Tuning a nanobody against a VapC family toxin

The starting design is a nanobody (VHH) of 114 residues, modelled against a type II toxin-antitoxin system VapC family toxin from an Acidimicrobiaceae bacterium, possibly just one domain of it. All structures and binding outcomes here are computed predictions, not laboratory measurements.

Target: MKFVDTSWWVAWALPDDARHNDALAMSARLGDGERLLTTSLVVGETWTFLRYRDGHRTAVGFLDEVEDFGSVGKLTVHAVTTEEQPRVWRWLRRHNERPYSSVDATSFEVMRARRLREALTFVLRV

Starting design: QVQLVETGGGLVQPGGSLRLSCTASGFNFRSLNRTWYRQAPGKQRELVAVIYSKGGKTNYTDSVRGRFTISRDNTKNMVYLQMNSLKPEDTAVYYCNVGIVTSWGQGTQVTVSS

Predicted complex (target, then binder):
Amino acid sequence: MKFVDTSWWVAWALPDDARHNDALAMSARLGDGERLLTTSLVVGETWTFLRYRDGHRTAVGFLDEVEDFGSVGKLTVHAVTTEEQPRVWRWLRRHNERPYSSVDATSFEVMRARRLREALTFVLRV
Amino acid sequence: QVQLVETGGGLVQPGGSLRLSCTASGFNFRSLNRTWYRQAPGKQRELVAVIYSKGGKTNYTDSVRGRFTISRDNTKNMVYLQMNSLKPEDTAVYYCNVGIVTSWGQGTQVTVSS
Repeated sequence: MKFVDTSWWVAWALPDDARHNDALAMSARLGDGERLLTTSLVVGETWTFLRYRDGHRTAVGFLDEVEDFGSVGKLTVHAVTTEEQPRVWRWLRRHNERPYSSVDATSFEVMRARRLREALTFVLRV
Repeated sequence: QVQLVETGGGLVQPGGSLRLSCTASGFNFRSLNRTWYRQAPGKQRELVAVIYSKGGKTNYTDSVRGRFTISRDNTKNMVYLQMNSLKPEDTAVYYCNVGIVTSWGQGTQVTVSS
């Protein structure tokens, strides 16, 4: 199982993204039966980026992908819980080595709780 | 259960042509990239071609640009790869995929040999 962050989703969804071919290559290396995990915050952040960077059609196409892969059990969208939020905020208060987003910190907490060390990403150090 | 079935492979001489077909079944995929990949013996699986839903845009790996054409029929949930001017270096198992689906079919063998 691999985590998927906003940077990978955006590269995948935008043919003109400089990293688009790299995102396709990462997909080509996925094993049979590989499952993907993302978060509700990553989905929201990706929607917002695509909606403002490209347009409504692309952003809807992204949601369609998320729903289709969810329906066949290939993608899990983790809904961030009220129990997780205090741990995420504590992590953000303690870490100043980079300008981490709340989405990044939530992704790290979810990966930690699920013992995930691999991600489809261009920005997360895992 | 998502199922990917690739067909149309075979043995062909250099300069020949083949048309690959891909069916995806198990659910109605609205998303949106259709992709062909290939894996030569001892190599990693590599991208060959992609067709996007937006504007019918296509992209190809450099080694096949101008020789291969990806196309799709959304009403039948089909994707095709027309391969012309085939070379021995095109010998591989060819796989299709739909969006970010991590399931793989058995693929279809293409062998280009004298």

Residues are numbered sequentially along each chain, not by an antibody scheme. The nanobody sits on a mostly helical surface. In CDR1, R30 forms salt bridges with target D64, E67 and D68. In CDR2, Y52 lies against target P15 and H20, while CDR3's I100 nestles among target W8, W9, W12 and F69. Framework residues Y37, L47 and W104 cover the stretch around target L24 and A28. Each step makes one or two replacements in the current lead, the best design so far, and is judged against it.

1. What would you expect if N28T and N33F were applied to the binder's CDR1? Expect much stronger binding, probably. Position 28 only grazes target D68 either way. N33 hardly reached target W12, but F33 rests against both W12 and L24, plausibly giving these hydrophobic side chains a better partner than a small amide. Binder G99 and T102 also gain backbone hydrogen bonds to target W12 and G33. F33 is the more obvious explanation, though the replacements are not tested apart. Both enter the current lead.

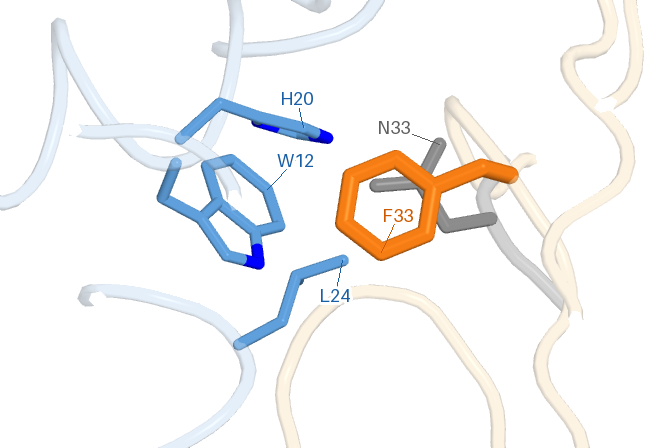
N33F beside target W12, H20 and L24, with the old side chain in gray, the new one in orange and target residues in blue. Throughout, dashed lines are the polar contacts of just the one model drawn; the text counts only contacts that most of the models share.

2. Is F29I, in CDR1, expected to increase the binder's affinity? No; a decrease is expected. F29 only brushes target D68, and I29 makes no steady contact. Binder G99 loses its hydrogen bond to target W12, and I100 its contact with target E65, so the ring may help shape the binder's loops. F29 stays.

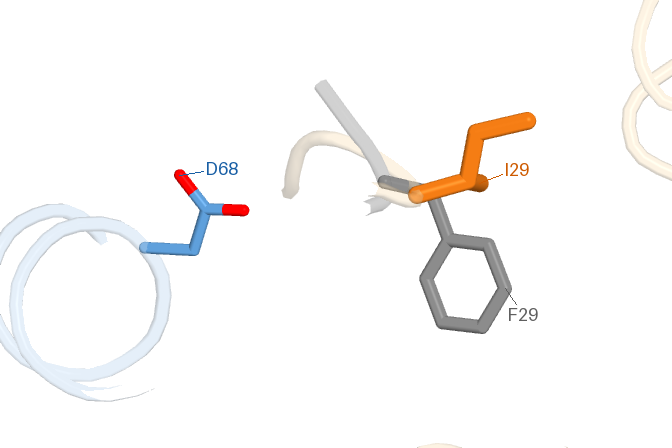
F29I near target D68.

3. How would you describe the impact of I100Y, in CDR3, on binding? Negative, most likely. I100 touches target W9, W12, E65 and F69, and its backbone hydrogen-bonds to E65. Tyrosine gives up E65 while adding target W8, L36 and L75, and binder T102 loses its backbone bond to target G33. Reaching farther into the hydrophobic pocket may come at the cost of the loop's fit. I100 is kept.

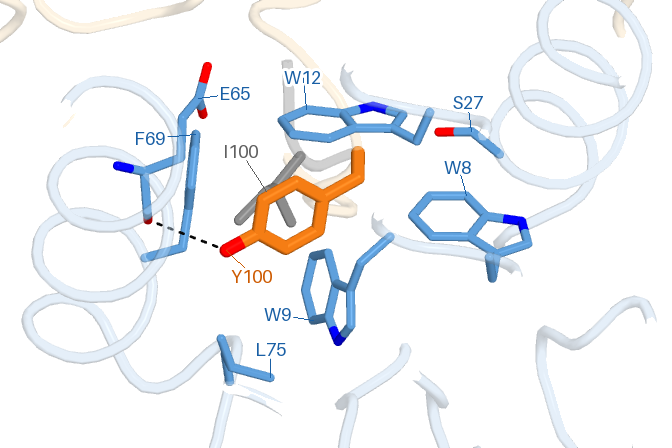
I100Y among target W8, W9, W12, E65, F69 and L75.

4. What happens to binding in the R30T variant? It likely goes down. In CDR1, the long, positive arginine pairs with target D64, E67 and D68, whereas short, neutral threonine only skims target E65 and D68. Losing those salt bridges probably outweighs the scattered contacts gained elsewhere. The current lead is unchanged.

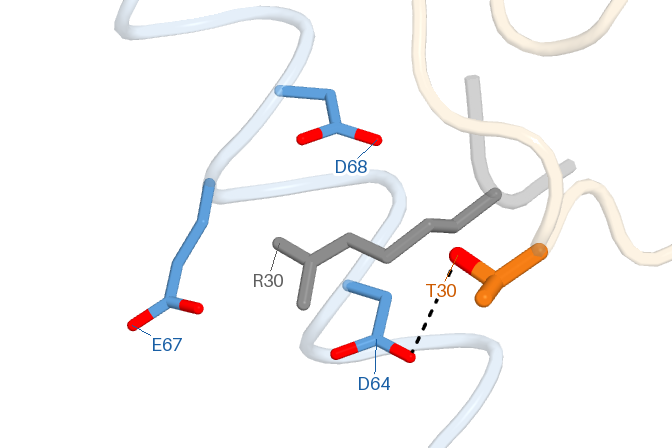
R30T beside target D64, E67 and D68.

5. True or false: G55Y with I100T would cost the binder some of its binding. True, the prediction is a loss. In CDR2, G55 grazes target R57, while Y55 finds no steady partner. T100 still touches target W9, W12 and F69 and adds W8, but loses E65. A smaller, polar side chain may suit this pocket poorly, though either replacement could be responsible. Neither is kept.

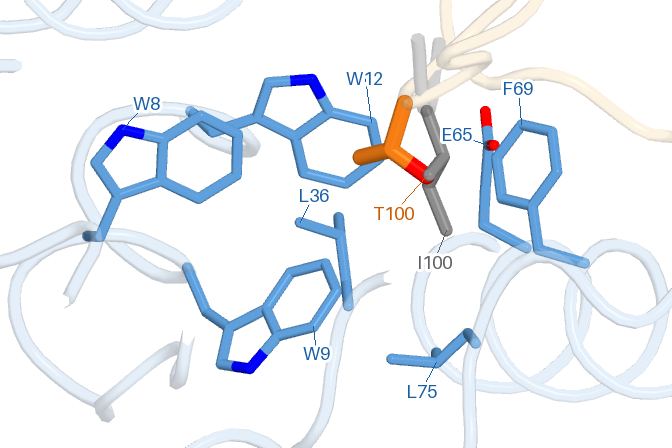
I100T with target W8, W9, W12, E65 and F69.

6. What would you expect from R30H together with T102W? Expect weaker binding, likely. Histidine, usually uncharged, still touches target D64 but makes none of arginine's salt bridges. In CDR3, W102 spreads over target D68, F69, V72 and K74 and hydrogen-bonds to K74, giving up threonine's contact with target L36 and backbone bond to G33. The lost charge echoes step 4, but tryptophan may share the blame. Both are dropped.

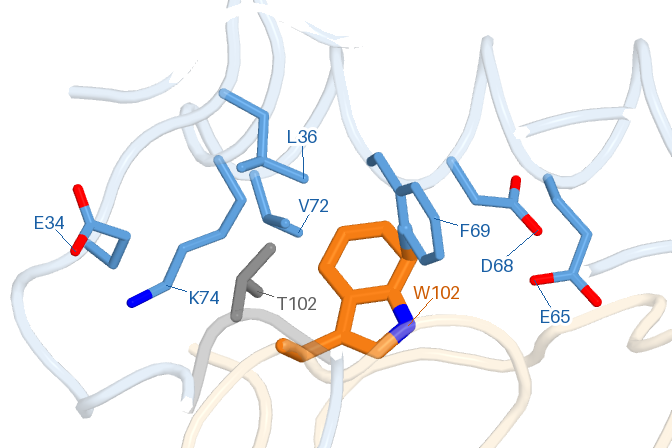
T102W with target L36, D68, F69, V72 and K74.

7. Are S53W and I100F together expected to increase affinity? No; a decrease is expected. In CDR2, S53's backbone hydrogen bond to target R57 gives way to simple contact from tryptophan. F100 adds target W8, L36 and L120 but, like tyrosine, lets go of E65. Both trade a hydrogen bond for bulk, and either trade could be the costly one. The current lead stands.

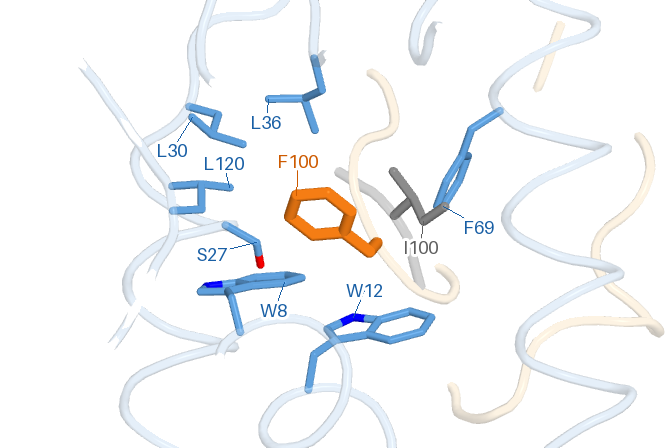
I100F among target W8, W12, L36, F69 and L120.

8. How would you describe the impact of F27Y with S103N? Negative, most likely. In CDR1, F27 lies against target D68 and V72, while Y27 keeps only D68. In CDR3, S103 skims target D32 and G33, whereas N103 hydrogen-bonds to target K74. That gain apparently cannot offset losing the V72 contact and binder G99's bond to target W12. Neither replacement is adopted.

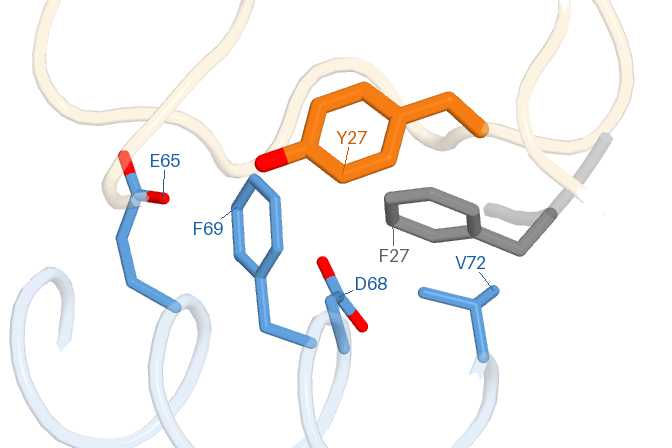
F27Y near target D68, F69 and V72.

9. What happens to binding when CDR3 carries G99A and T102V? It likely goes up. Alanine keeps glycine's backbone bond to target W12, adds nonpolar contact with it and may stiffen the loop. Valine, threonine's nonpolar lookalike, keeps target K74 and gains F69, while losing L36 and the bond to G33. Target E65 now hydrogen-bonds to binder S31 instead of I100's backbone. The pair shares the credit, and both join the current lead.

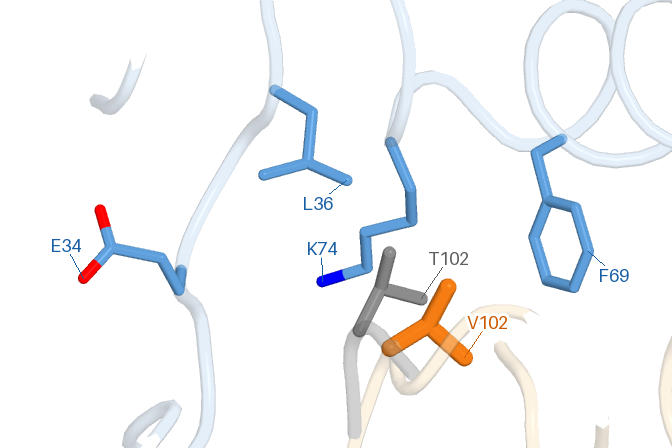
T102V with target E34, L36, F69 and K74.

10. True or false: R30K with I100F would cost the binder some binding. True, binding is predicted to fall. Lysine keeps the charge but only brushes target D64, E65 and D68, making no salt bridges. Arginine's broad guanidinium group may be better at spanning the acidic cluster. F100 swaps contact with target E65 for L36, so the cause cannot be pinned on one position. Both are discarded.

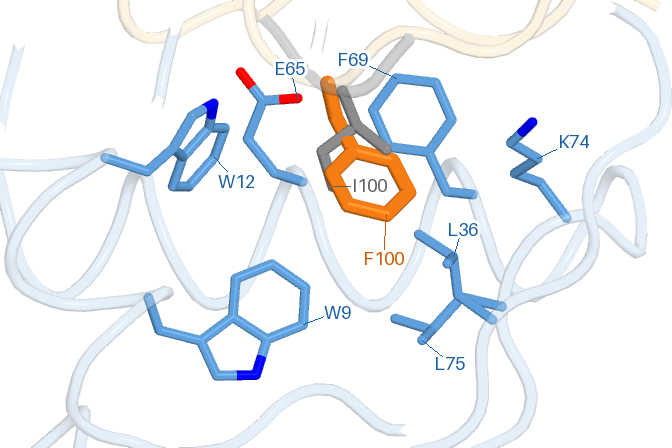
I100F with target W9, W12, L36, E65 and F69.

11. What would you expect if V98M and I100L were applied to CDR3? Expect roughly unchanged binding. V98 rests against target F69, which methionine hardly reaches. L100 keeps target W9, W12 and F69, adds W8 and L36, and loses E65. Binder V101 gains a backbone bond to target K74, while binder K57 loses its salt bridge to target D16. The gains and losses may cancel, and the current lead remains.

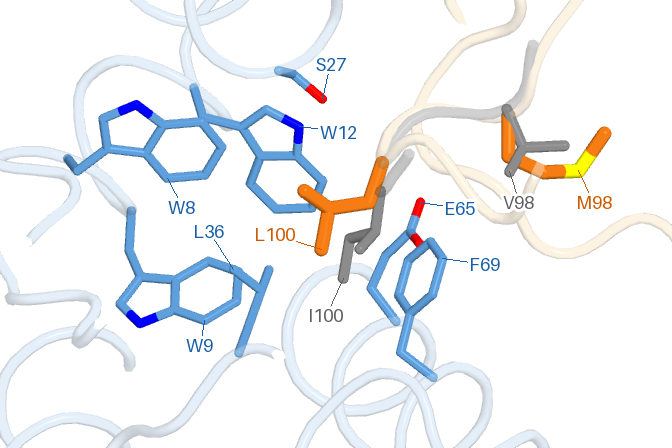
I100L and V98M with target W8, W9, W12, L36, E65 and F69.

12. Are Y52W and I100T together expected to increase affinity? No; a large decrease is expected. In CDR2, Y52 touches target P15 and H20 and hydrogen-bonds to H20, whereas tryptophan leaves H20 and lies along target A13, L14 and P15. T100 hydrogen-bonds to target E65 but abandons W9 and W12. Binder K54 also loses its salt bridge to target D54 and sits near the like charge of target R57. The pair seems to unsettle both loops, and neither replacement is kept.

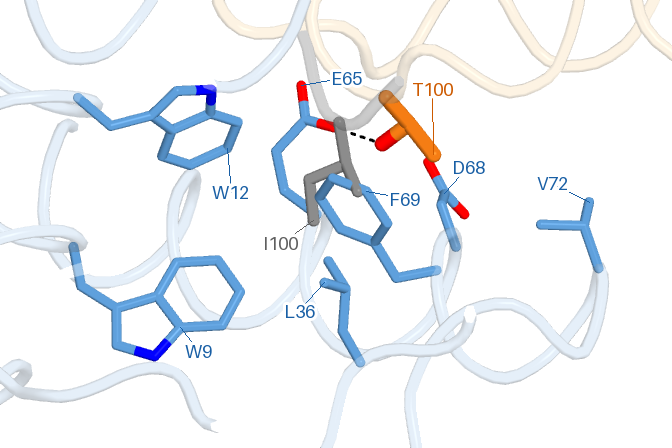
I100T with target W9, W12, E65, D68 and F69.

13. How would you describe the impact of N59L, in CDR2? Positive, most likely. Asparagine by now only grazes target N21, and leucine does the same, so local contacts do not explain the gain. Farther away, binder V102 picks up a backbone bond to target E34, perhaps reflecting a small shift in seating. L59 enters the current lead.

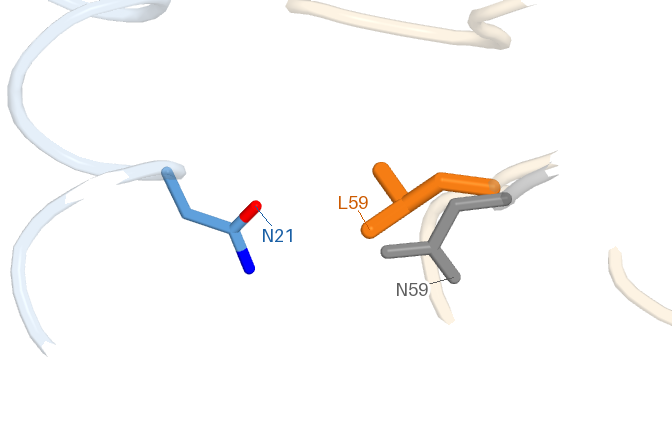
N59L beside target N21.

14. What happens to binding with I100L alone? It likely goes down. Leucine again adds target W8 and L36 and loses E65, and binder V102 loses the backbone bonds it now makes to target G33 and E34. Isoleucine branches closer to the backbone, which may help hold CDR3 in place. Step 11's neutral result came with V98M and an earlier lead, so the cost may depend on context. I100 stays.

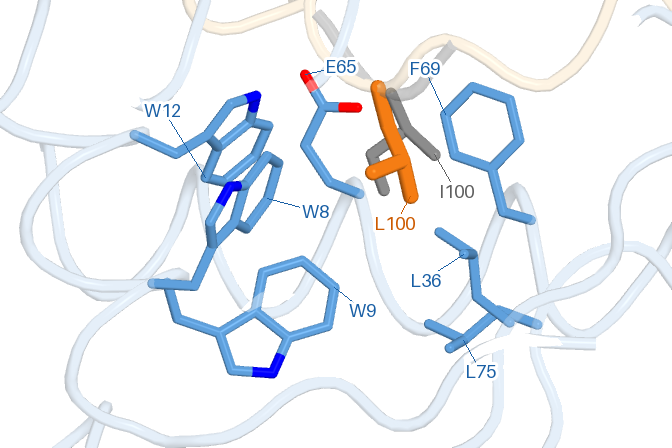
I100L among target W8, W9, W12, L36, E65 and F69.

15. True or false: Y52S with K57Q, both in CDR2, would cost the binder some binding. True, and the predicted loss is large. The variant cannot be placed reliably on the target, so its contacts are unknown. Y52 lay against target P15 and H20, while K57 only brushed target D16. Removing the ring is therefore the likelier cause, though not an isolated one. The current lead is retained.

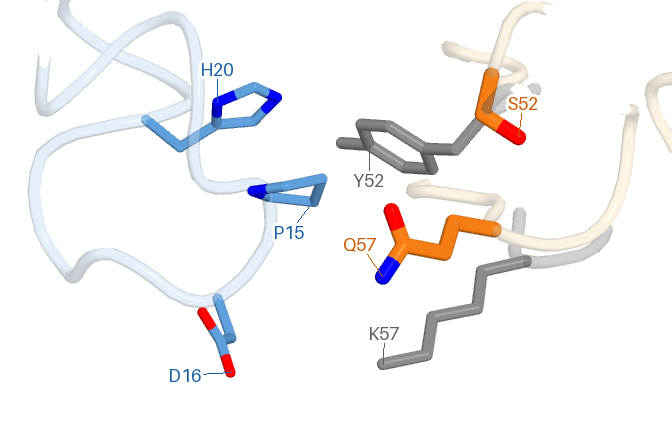
Y52S and K57Q with target P15, D16 and H20.

16. What would you expect from S31D together with V101L? Expect much weaker binding, likely. In CDR1, S31 hydrogen-bonds to target E65, whereas aspartate puts a negative charge beside that glutamate. In CDR3, V101 touches target S27 and L30, but leucine leaves them for F69. Binder R45 also loses its hold on target A28. Charge repulsion and altered packing could both contribute, and neither replacement is carried forward.

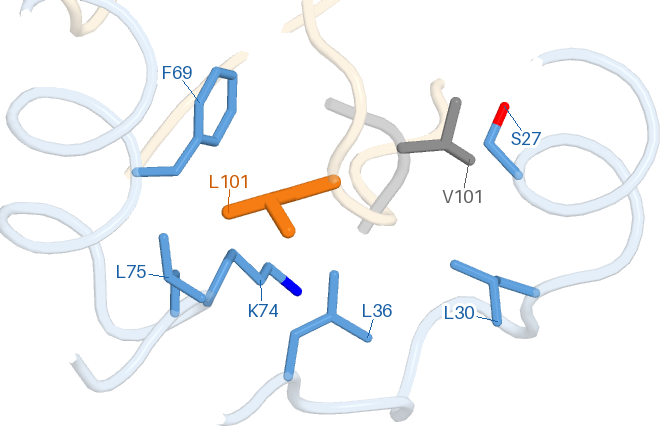
V101L with target S27, L30 and F69.

The best design is the lead from step 13, carrying N28T, N33F, N59L, G99A and T102V. It is predicted to bind far better than the start, with a confidently modelled interface.

Final design: QVQLVETGGGLVQPGGSLRLSCTASGFTFRSLFRTWYRQAPGKQRELVAVIYSKGGKTLYTDSVRGRFTISRDNTKNMVYLQMNSLKPEDTAVYYCNVAIVVSWGQGTQVTVSS

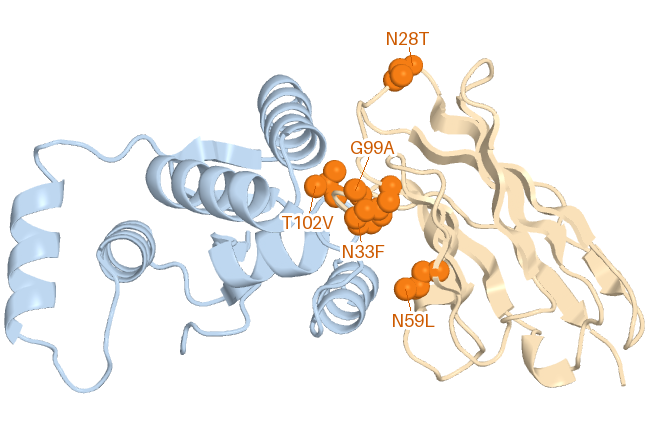
The whole final complex, with the target in pale blue, the binder in pale orange and side chains that differ from the start as orange spheres.

What does this target want? Around target W9, W12, L24 and F69, the predictions favor nonpolar side chains of well-matched size: binder F33, A99, I100 and V102, though all but I100 arrived in paired replacements. No design with another residue at binder position 100 improves on its lead, even when it touches more of the pocket. The modelled interface also has V101 against target S27 and L30, V102's backbone paired with target G33 and E34, and framework Y37, R45 and W104 around target A28.

Facing the target's acidic helix, the predictions favor arginine at binder position 30 for D64, E67 and D68, and a neutral hydrogen-bonding residue such as serine at 31 for E65. They favor tyrosine at binder 52 for target P15 and H20 and, for less clear reasons, phenylalanine at 29 and leucine at 59. They argue against negative charge near target E65, against shrinking or enlarging binder Y52, and against adding bulk to CDR3 at the expense of its backbone hydrogen bonds.